# An antibody against 2-iminobutanoate/2-iminopropanoate deaminase

Here is our target, a deaminase from Pseudomonadota: MERRFIEGTWQKKNRAFSPAVITKDGTTIWLAGHEAIHDDYGETLAGDFDAQTHQAFKLLTATLSETGGKLTNLVTMTVYILDARYGDNFIKIRKKYFENFPASALLTVSGFAHPDMMVEIQGIAVINDS

And here is the starting antibody Fv: VH: QVQLVESGGGVVQPGRSLRLSCAASGFNFDLYEMHWVRQAPGKGLEWVALINVIRPRFYYSDSVKGRFTISRDNSKNTLYLQLKSLRPDDTAVYYCVGRPFATGPNPLEHWGQGTLVTVSS VL: DIQMTQSPSSLSASIGDRVTITCRASRHISNRLNWYQHKPGRAPKLLIYEASKLKAGVPSRFSGSGSGTDFTFTISSLQPEDFATYYCQQYIYVPHAFGGGTKVDIK

Modelled complex:
Amino acid sequence: MERRFIEGTWQKKNRAFSPAVITKDGTTIWLAGHEAIHDDYGETLAGDFDAQTHQAFKLLTATLSETGGKLTNLVTMTVYILDARYGDNFIKIRKKYFENFPASALLTVSGFAHPDMMVEIQGIAVINDS
Amino acid sequence: QVQLVESGGGVVQPGRSLRLSCAASGFNFDLYEMHWVRQAPGKGLEWVALINVIRPRFYYSDSVKGRFTISRDNSKNTLYLQLKSLRPDDTAVYYCVGRPFATGPNPLEHWGQGTLVTVSS
Amino acid sequence: DIQMTQSPSSLSASIGDRVTITCRASRHISNRLNWYQHKPGRAPKLLIYEASKLKAGVPSRFSGSGSGTDFTFTISSLQPEDFATYYCQQYIYVPHAFGGGTKVDIK
């Protein structure tokens, strides 16, 4: 499996995404939206956007681990947030999880399936054939 | 290369305090859940405390609750343990442990070599 | 608090022997159990995670099995470097309790 990350402008690099990612061969993993309103110990994450973002990445990693993949196998993600004011928080956190950035759209929505949700991440990963 | 280096151990009288530090390098410290584990002489491993990645949440074993305080400074890549009201049974080697918050297929758990705390009456 | 009962507490074995260590949790912990090797003067070393998954670089003679409350750790053919103390640890409930340890000594 080959991957090539199209280099974006400095503005796009600063927002932690690639304008495009090219893949050839490999197994495609179609991911549902991932979100979390509780941490691993059952404590609520209501009102804590940064914590929900970290926990969503953890859940994505767990799902990808079941496929033999890892978070850096993401080719693209669509990110839904409750309020545009959280966009920079998401970008700061995303920068921590990737060296080569996936393609991305980051969208504000009017709500989610649960009133405590503040962020949801959906994407596509590509891994090597096993 | 990954390193966790503990410091601040030593000999101290009962009732006194110590502060242990753990300097981290070679990995993304901000994304690691950090723990302290200790081993008293001739005893097994005992989990002591953890501090989460997500808005610091703290958890302690009952043996140290109310006396020990775990903390971290992500800007310095450093984990701390404040040991107060020390007792002779707190004598142990204290290990710093990092576990990735988002665990992949091969967890990148890291252990320091430990620092000795001796509480002698 | 969750209790982790590890047995035996010690055993004597010869090079080439099959060694089996058990760990029992007082509550259901799914597969959230690690196995560690600990030698004096060294930090503990993770061998097995998620009850049965071998950490990269760990020899294949080490294995783990079990789920729920009953777990088994096996060394299929003991080597000279395997004389150590072995610990299980659960990581689903706080406190992340260790078992009492099993010292594996030369016979």

The site spans a target loop from Asp39 to Asp48 and helices carrying His54, Lys58, Lys96 and Tyr97. Numbering runs sequentially along each chain, and heavy or light marks an antibody residue. All structures and changes in binding come from computation, not experiment. We compare each step with the working design, the best so far.

## The heavy chain and the target helices

We begin with heavy Asp30His, Arg55Ser, Phe101Ser and Ala102Gly, and the modelled interface deteriorates sharply. No reliable pose emerges. The original residues form salt bridges to target Lys96 and Asp48 and pack along the helix bearing His54 and Lys58, so several losses could be responsible.

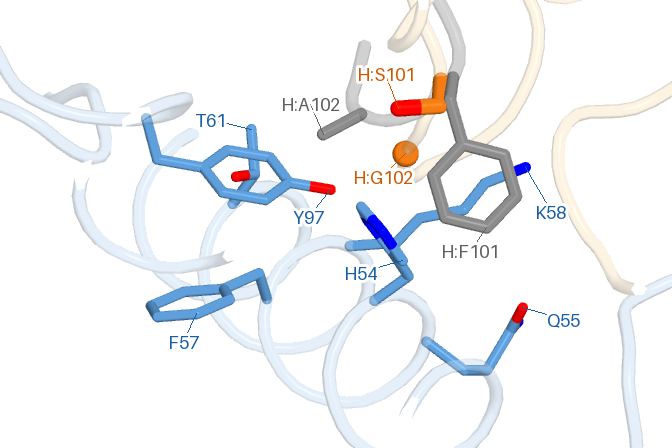
Heavy Phe101Ser and Ala102Gly, laid onto the earlier pose near target His54, Gln55 and Lys58, with old side chains gray, new ones orange and target residues blue. Each close-up shows one of several predicted models, with close polar atoms joined by dashes; the text goes by what most predictions agree on, which may be fewer bonds.

With heavy Ile54Ser alone, the modelled interface improves. Isoleucine rests against target Ala51 and Gln55, whereas serine only grazes Asp50, Ala51 and His54. Meanwhile heavy Arg57 trades its contact with target Glu43 for Leu45 and a salt bridge to Asp48. Perhaps the smaller side chain lets this loop settle differently. We keep it.

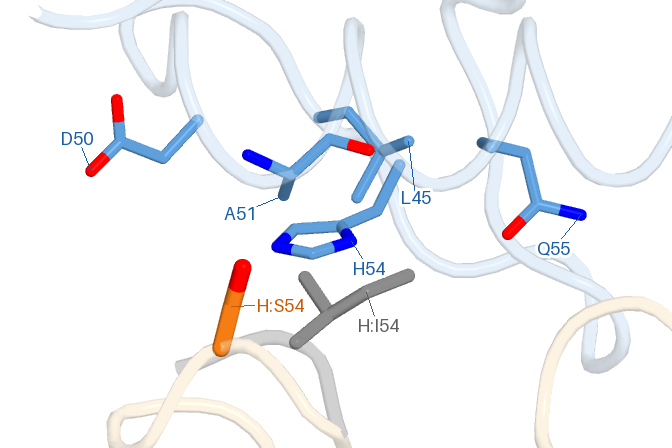
Heavy Ile54Ser beside target Asp50, Ala51, His54 and Gln55.

Next come heavy Asn28Lys, Pro56Thr and Ala102Leu with light Ile92Leu. The modelled interface improves, and all four stay. Lys28 hydrogen-bonds to the backbone of target Lys96, Thr56 offers a hydrogen bond to target Asp48, and Leu102 reaches target Lys58 as well as Tyr97. The light-chain contacts remain faint. We cannot credit any one substitution.

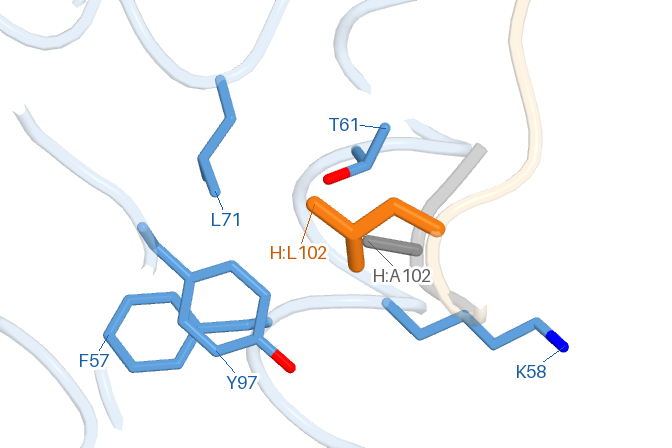
Heavy Ala102Leu near target Lys58, Thr61 and Tyr97.

Heavy Leu31Asn makes the modelled interface deteriorate severely. Leucine lies against target Lys96 and Tyr97. Asparagine substitutes a hydrogen bond to the Lys96 backbone, while heavy Lys28 and Asp30 lose their bonds to that residue. The likely lesson is that nonpolar packing here also positions the neighbours.

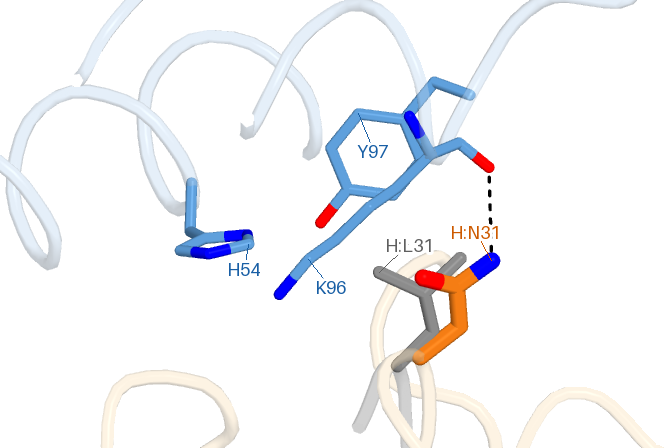
Heavy Leu31Asn beside target Lys96 and Tyr97.

## The rim and the target's acidic loop

Combine heavy Gly104Lys with light Ser30Gly and Tyr93Arg, and the modelled interface holds level. The first two positions have no lasting contact, and arginine, like tyrosine, only brushes the loop around target Tyr41. Gains and losses elsewhere seem to cancel. We keep none of them.

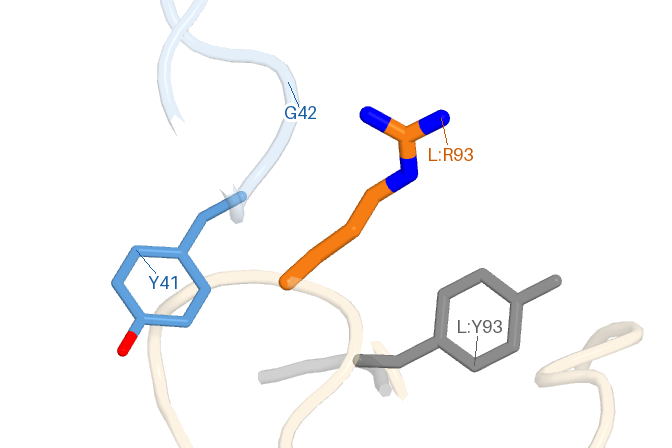
Light Tyr93Arg near target Tyr41 and Gly42.

Now take heavy Ser54Glu, Phe58Lys and Thr103Ala with light Ser30Gly: the modelled interface deteriorates markedly. Glutamate gains a hydrogen bond to target His54 but brings its negative charge close to Asp50. The other positions make little or no contact, so repulsion is the leading suspect.

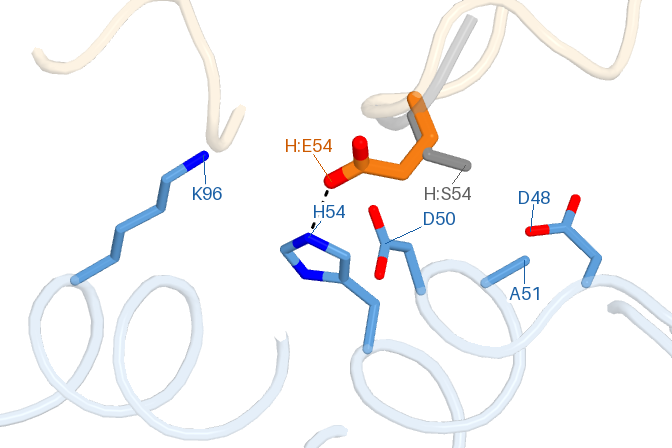
Heavy Ser54Glu among target Asp48, Asp50 and His54.

Under heavy Thr103Ala and Asn106Leu plus light His96Leu, the modelled interface improves, giving a new working design. Light Leu96 gives up histidine's hydrogen bond to target Tyr41 but still lies against it. Heavy Glu33 now packs there too, and heavy Arg99 gains a salt bridge to target Asp40. Neither new heavy residue makes a steady contact, so the benefit may come from the group rearranging its surroundings.

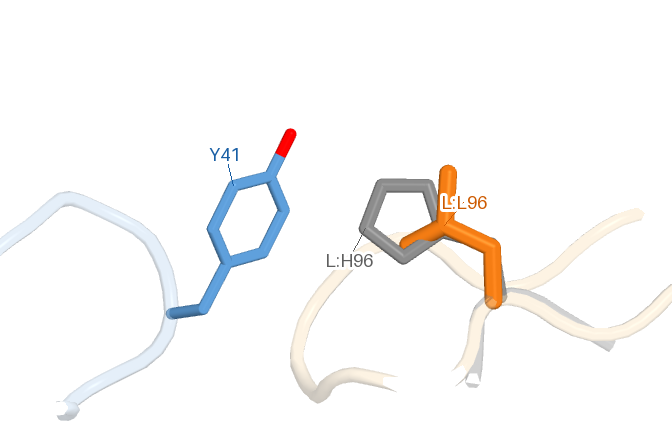
Light His96Leu beside target Tyr41, with the old binder laid onto the new pose.

## Around target Lys96 and Asp40

Heavy Asp30Thr, Leu31Ala and Ser54Gly, together with light Leu96Tyr, cause the modelled interface to deteriorate greatly. There is no trustworthy pose to inspect. We have removed the charge that pairs with target Lys96, shortened the leucine beside it and added bulk next to Tyr41, and any of these could contribute.

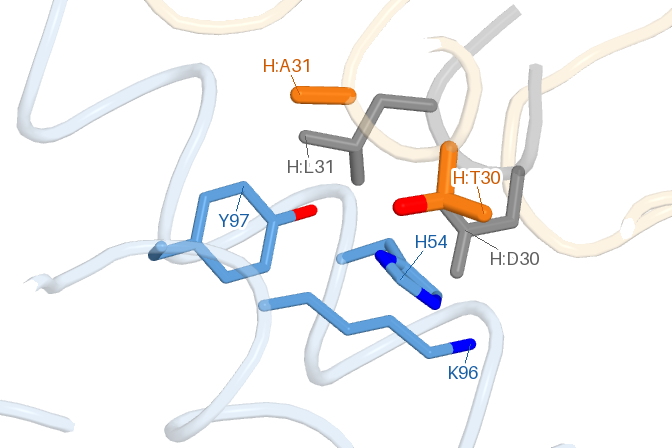
Heavy Leu31Ala and Asp30Thr near target Lys96 and Tyr97.

After heavy Asp30Glu and Arg55Gly with light Tyr93Arg, the modelled interface is essentially unchanged. Glutamate preserves the salt bridge to target Lys96, and heavy Arg55 has no steady partner to lose by now. Heavy Ser54 and Thr56 shed some packing, at no evident cost. The working design stands.

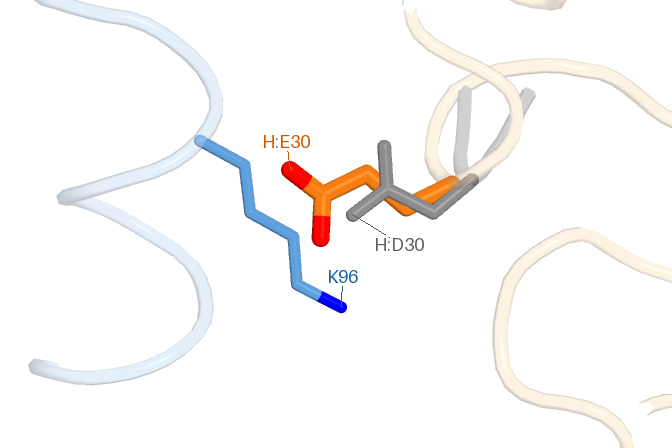
Heavy Asp30Glu beside target Lys96.

We move to heavy Leu31Val, Asn52Asp, Leu102Ser and Gly104Ser, and the modelled interface deteriorates steeply. The pose becomes uncertain. Both leucines normally lean on target Tyr97, so shrinking them plausibly empties that patch, though a new negative charge near this acidic surface may also hurt.

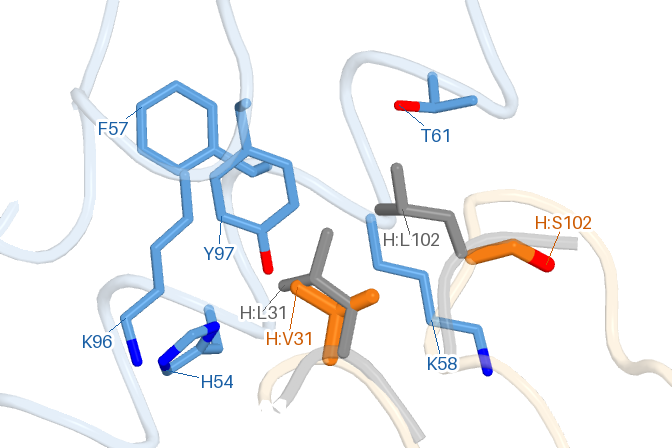
Heavy Leu102Ser and Leu31Val, laid onto the earlier pose near target Lys58, Lys96 and Tyr97.

For heavy Asp30Glu and Arg99Gln with light Lys55Gln, the modelled interface deteriorates. Arg99 pairs with target Asp40 and hydrogen-bonds to Tyr41, despite sitting near the like charge of Lys58. Neutral glutamine merely skims Tyr41, and heavy Glu33 loses its packing there. Glu30 also lacks the salt bridge to target Lys96 this time, so blame is unsettled. The light position has no steady contact.

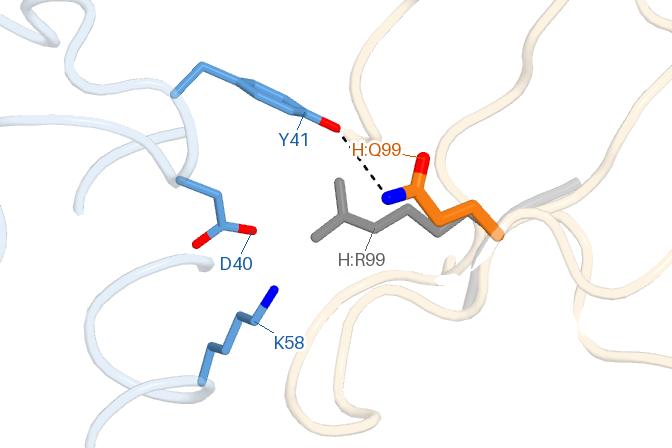
Heavy Arg99Gln near target Asp40, Tyr41 and Lys58.

## Target Tyr41 and the flanking loops

Heavy Phe58Lys by itself leaves the modelled interface much as it was, and we set it aside. Neither side chain engages the target. That strengthens the case against heavy Ser54Glu, which accompanied it earlier.

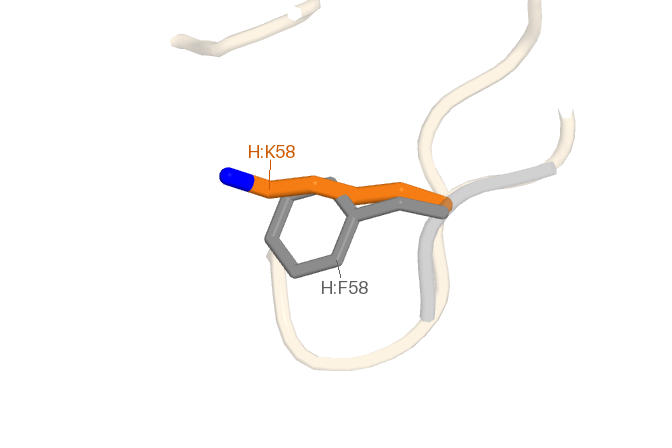
Heavy Phe58Lys, with no target residue close enough to draw.

When heavy Glu33Asn and Arg99Asn join light Ser30Gly, the modelled interface deteriorates dramatically. Both hydrogen bonds to target Tyr41 vanish, as does the salt bridge to Asp40, and light Val94 loses target Glu43. The asparagines are probably too short, and they carry no charge. Light position 30 stays out of contact.

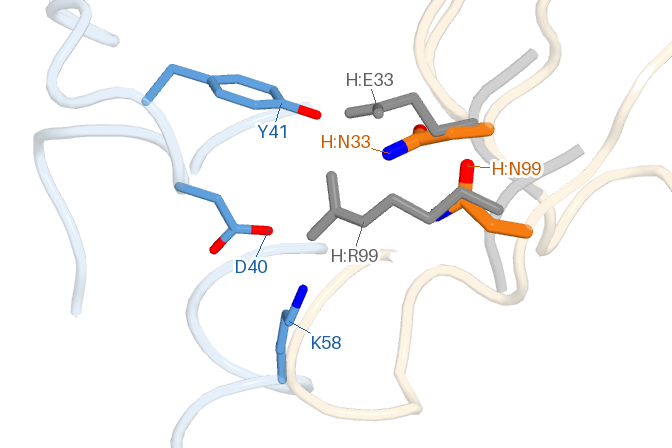
Heavy Arg99Asn and Glu33Asn near target Asp40, Tyr41 and Lys58.

Then come heavy Leu31Gly, His35Phe and Tyr59Met. The modelled interface deteriorates drastically, leaving no dependable pose. Glycine cannot supply leucine's packing, and methionine lacks the hydroxyl with which Tyr59 can bond to target Asp39. His35 only grazes target Tyr41, and its share in the result is unknown.

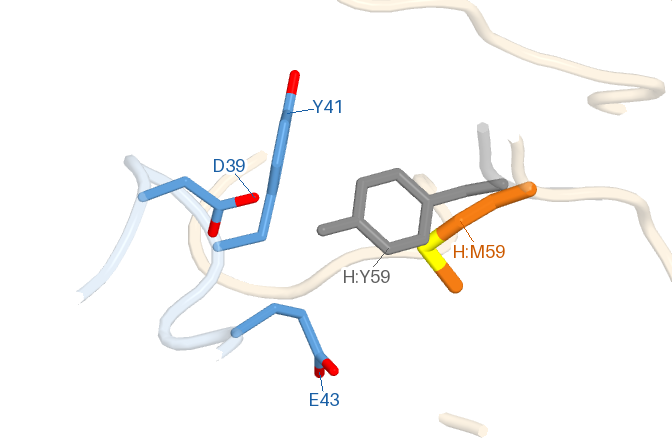
Heavy Tyr59Met, laid onto the earlier pose near target Asp39, Tyr41 and Glu43.

Light Tyr91Asp makes no appreciable difference to the modelled interface. Both residues have only marginal contact with target Tyr41, which may be why such a large chemical change is tolerated. We do not carry it forward.

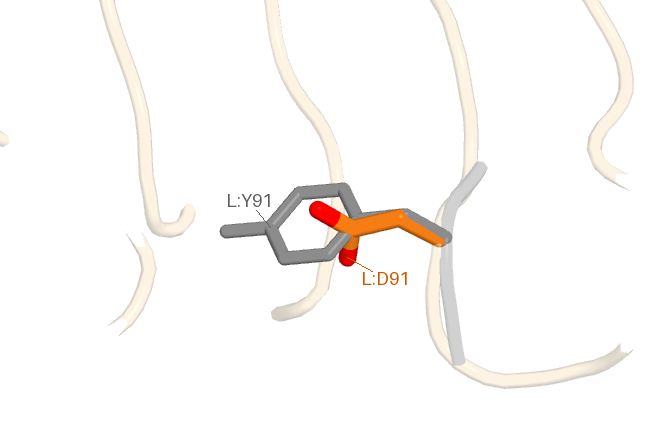
Light Tyr91Asp, with no target residue close enough to draw.

With heavy Lys28Asn, Glu33Trp and Phe101Trp plus light Tyr91Met, the modelled interface deteriorates substantially. No convincing pose is found. Glu33 normally meets target Tyr41, and Phe101 fits against His54, Gln55 and Lys58. Tryptophan may crowd either site, while the other two positions make only slight contact beforehand.

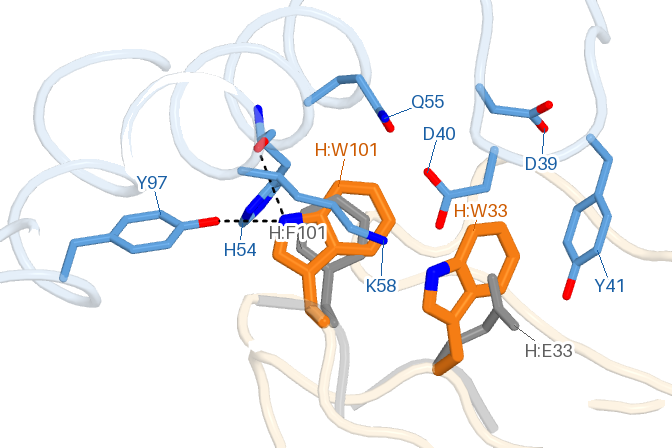
Heavy Phe101Trp and Glu33Trp near target Tyr41, His54, Gln55 and Lys58.

Given heavy Asp30Glu alone, the modelled interface stays about even, so we retain aspartate. Glutamate packs against target Lys96 without the salt bridge, and heavy Lys28 adds packing there. This suggests that the earlier decline with heavy Arg99Gln owed more to losing the arginine than to Glu30.

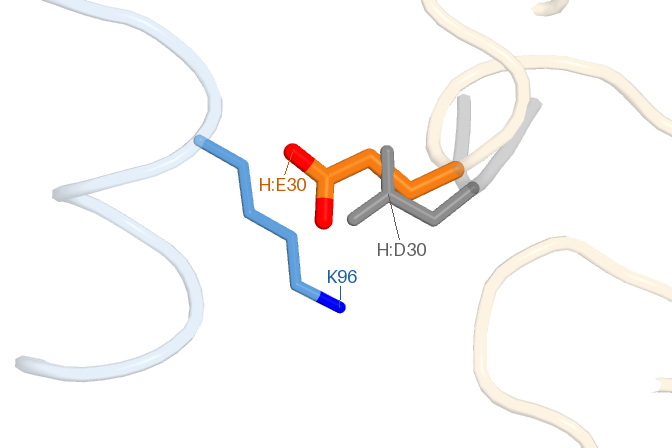
Heavy Asp30Glu next to target Lys96.

## The whole interface

The best design overall carries heavy Asn28Lys, Ile54Ser, Pro56Thr, Ala102Leu, Thr103Ala and Asn106Leu, with light Ile92Leu and His96Leu. Its modelled interface improves greatly on the start, and its pose is predicted with confidence.

Here is its sequence: VH: QVQLVESGGGVVQPGRSLRLSCAASGFKFDLYEMHWVRQAPGKGLEWVALINVSRTRFYYSDSVKGRFTISRDNSKNTLYLQLKSLRPDDTAVYYCVGRPFLAGPLPLEHWGQGTLVTVSS VL: DIQMTQSPSSLSASIGDRVTITCRASRHISNRLNWYQHKPGRAPKLLIYEASKLKAGVPSRFSGSGSGTDFTFTISSLQPEDFATYYCQQYLYVPLAFGGGTKVDIK

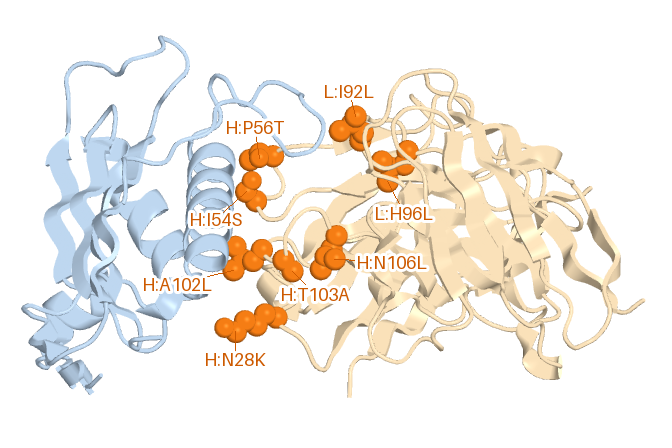
The final complex, with the target pale blue, the antibody pale orange and side chains that differ from the start as orange spheres.

So what does this target want? On its helices, the predictions favor nonpolar packing: heavy Leu31 against Lys96 and Tyr97, Leu102 against Lys58 and Tyr97, and Phe101 along His54, Gln55 and Lys58. An acid at heavy 30 suits target Lys96, with aspartate and glutamate faring alike.

On its acidic loop, they favor long, charged side chains and hydrogen-bond donors: heavy Arg99 for Asp40, Arg57 and Thr56 for Asp48, and Tyr59 for Asp39. Target Tyr41 takes hydrogen bonds from heavy Glu33 and Arg99, and packing from heavy Leu50 and light Val94 and Leu96. Heavy 54 does best with a small, neutral serine.

They argue most directly against replacing heavy Leu31 with a polar residue. Grouped substitutions also caution against shrinking either leucine on target Tyr97, placing an acid beside target Asp50, stripping the charges from heavy 33 and 99, or putting tryptophan at heavy 33 and 101.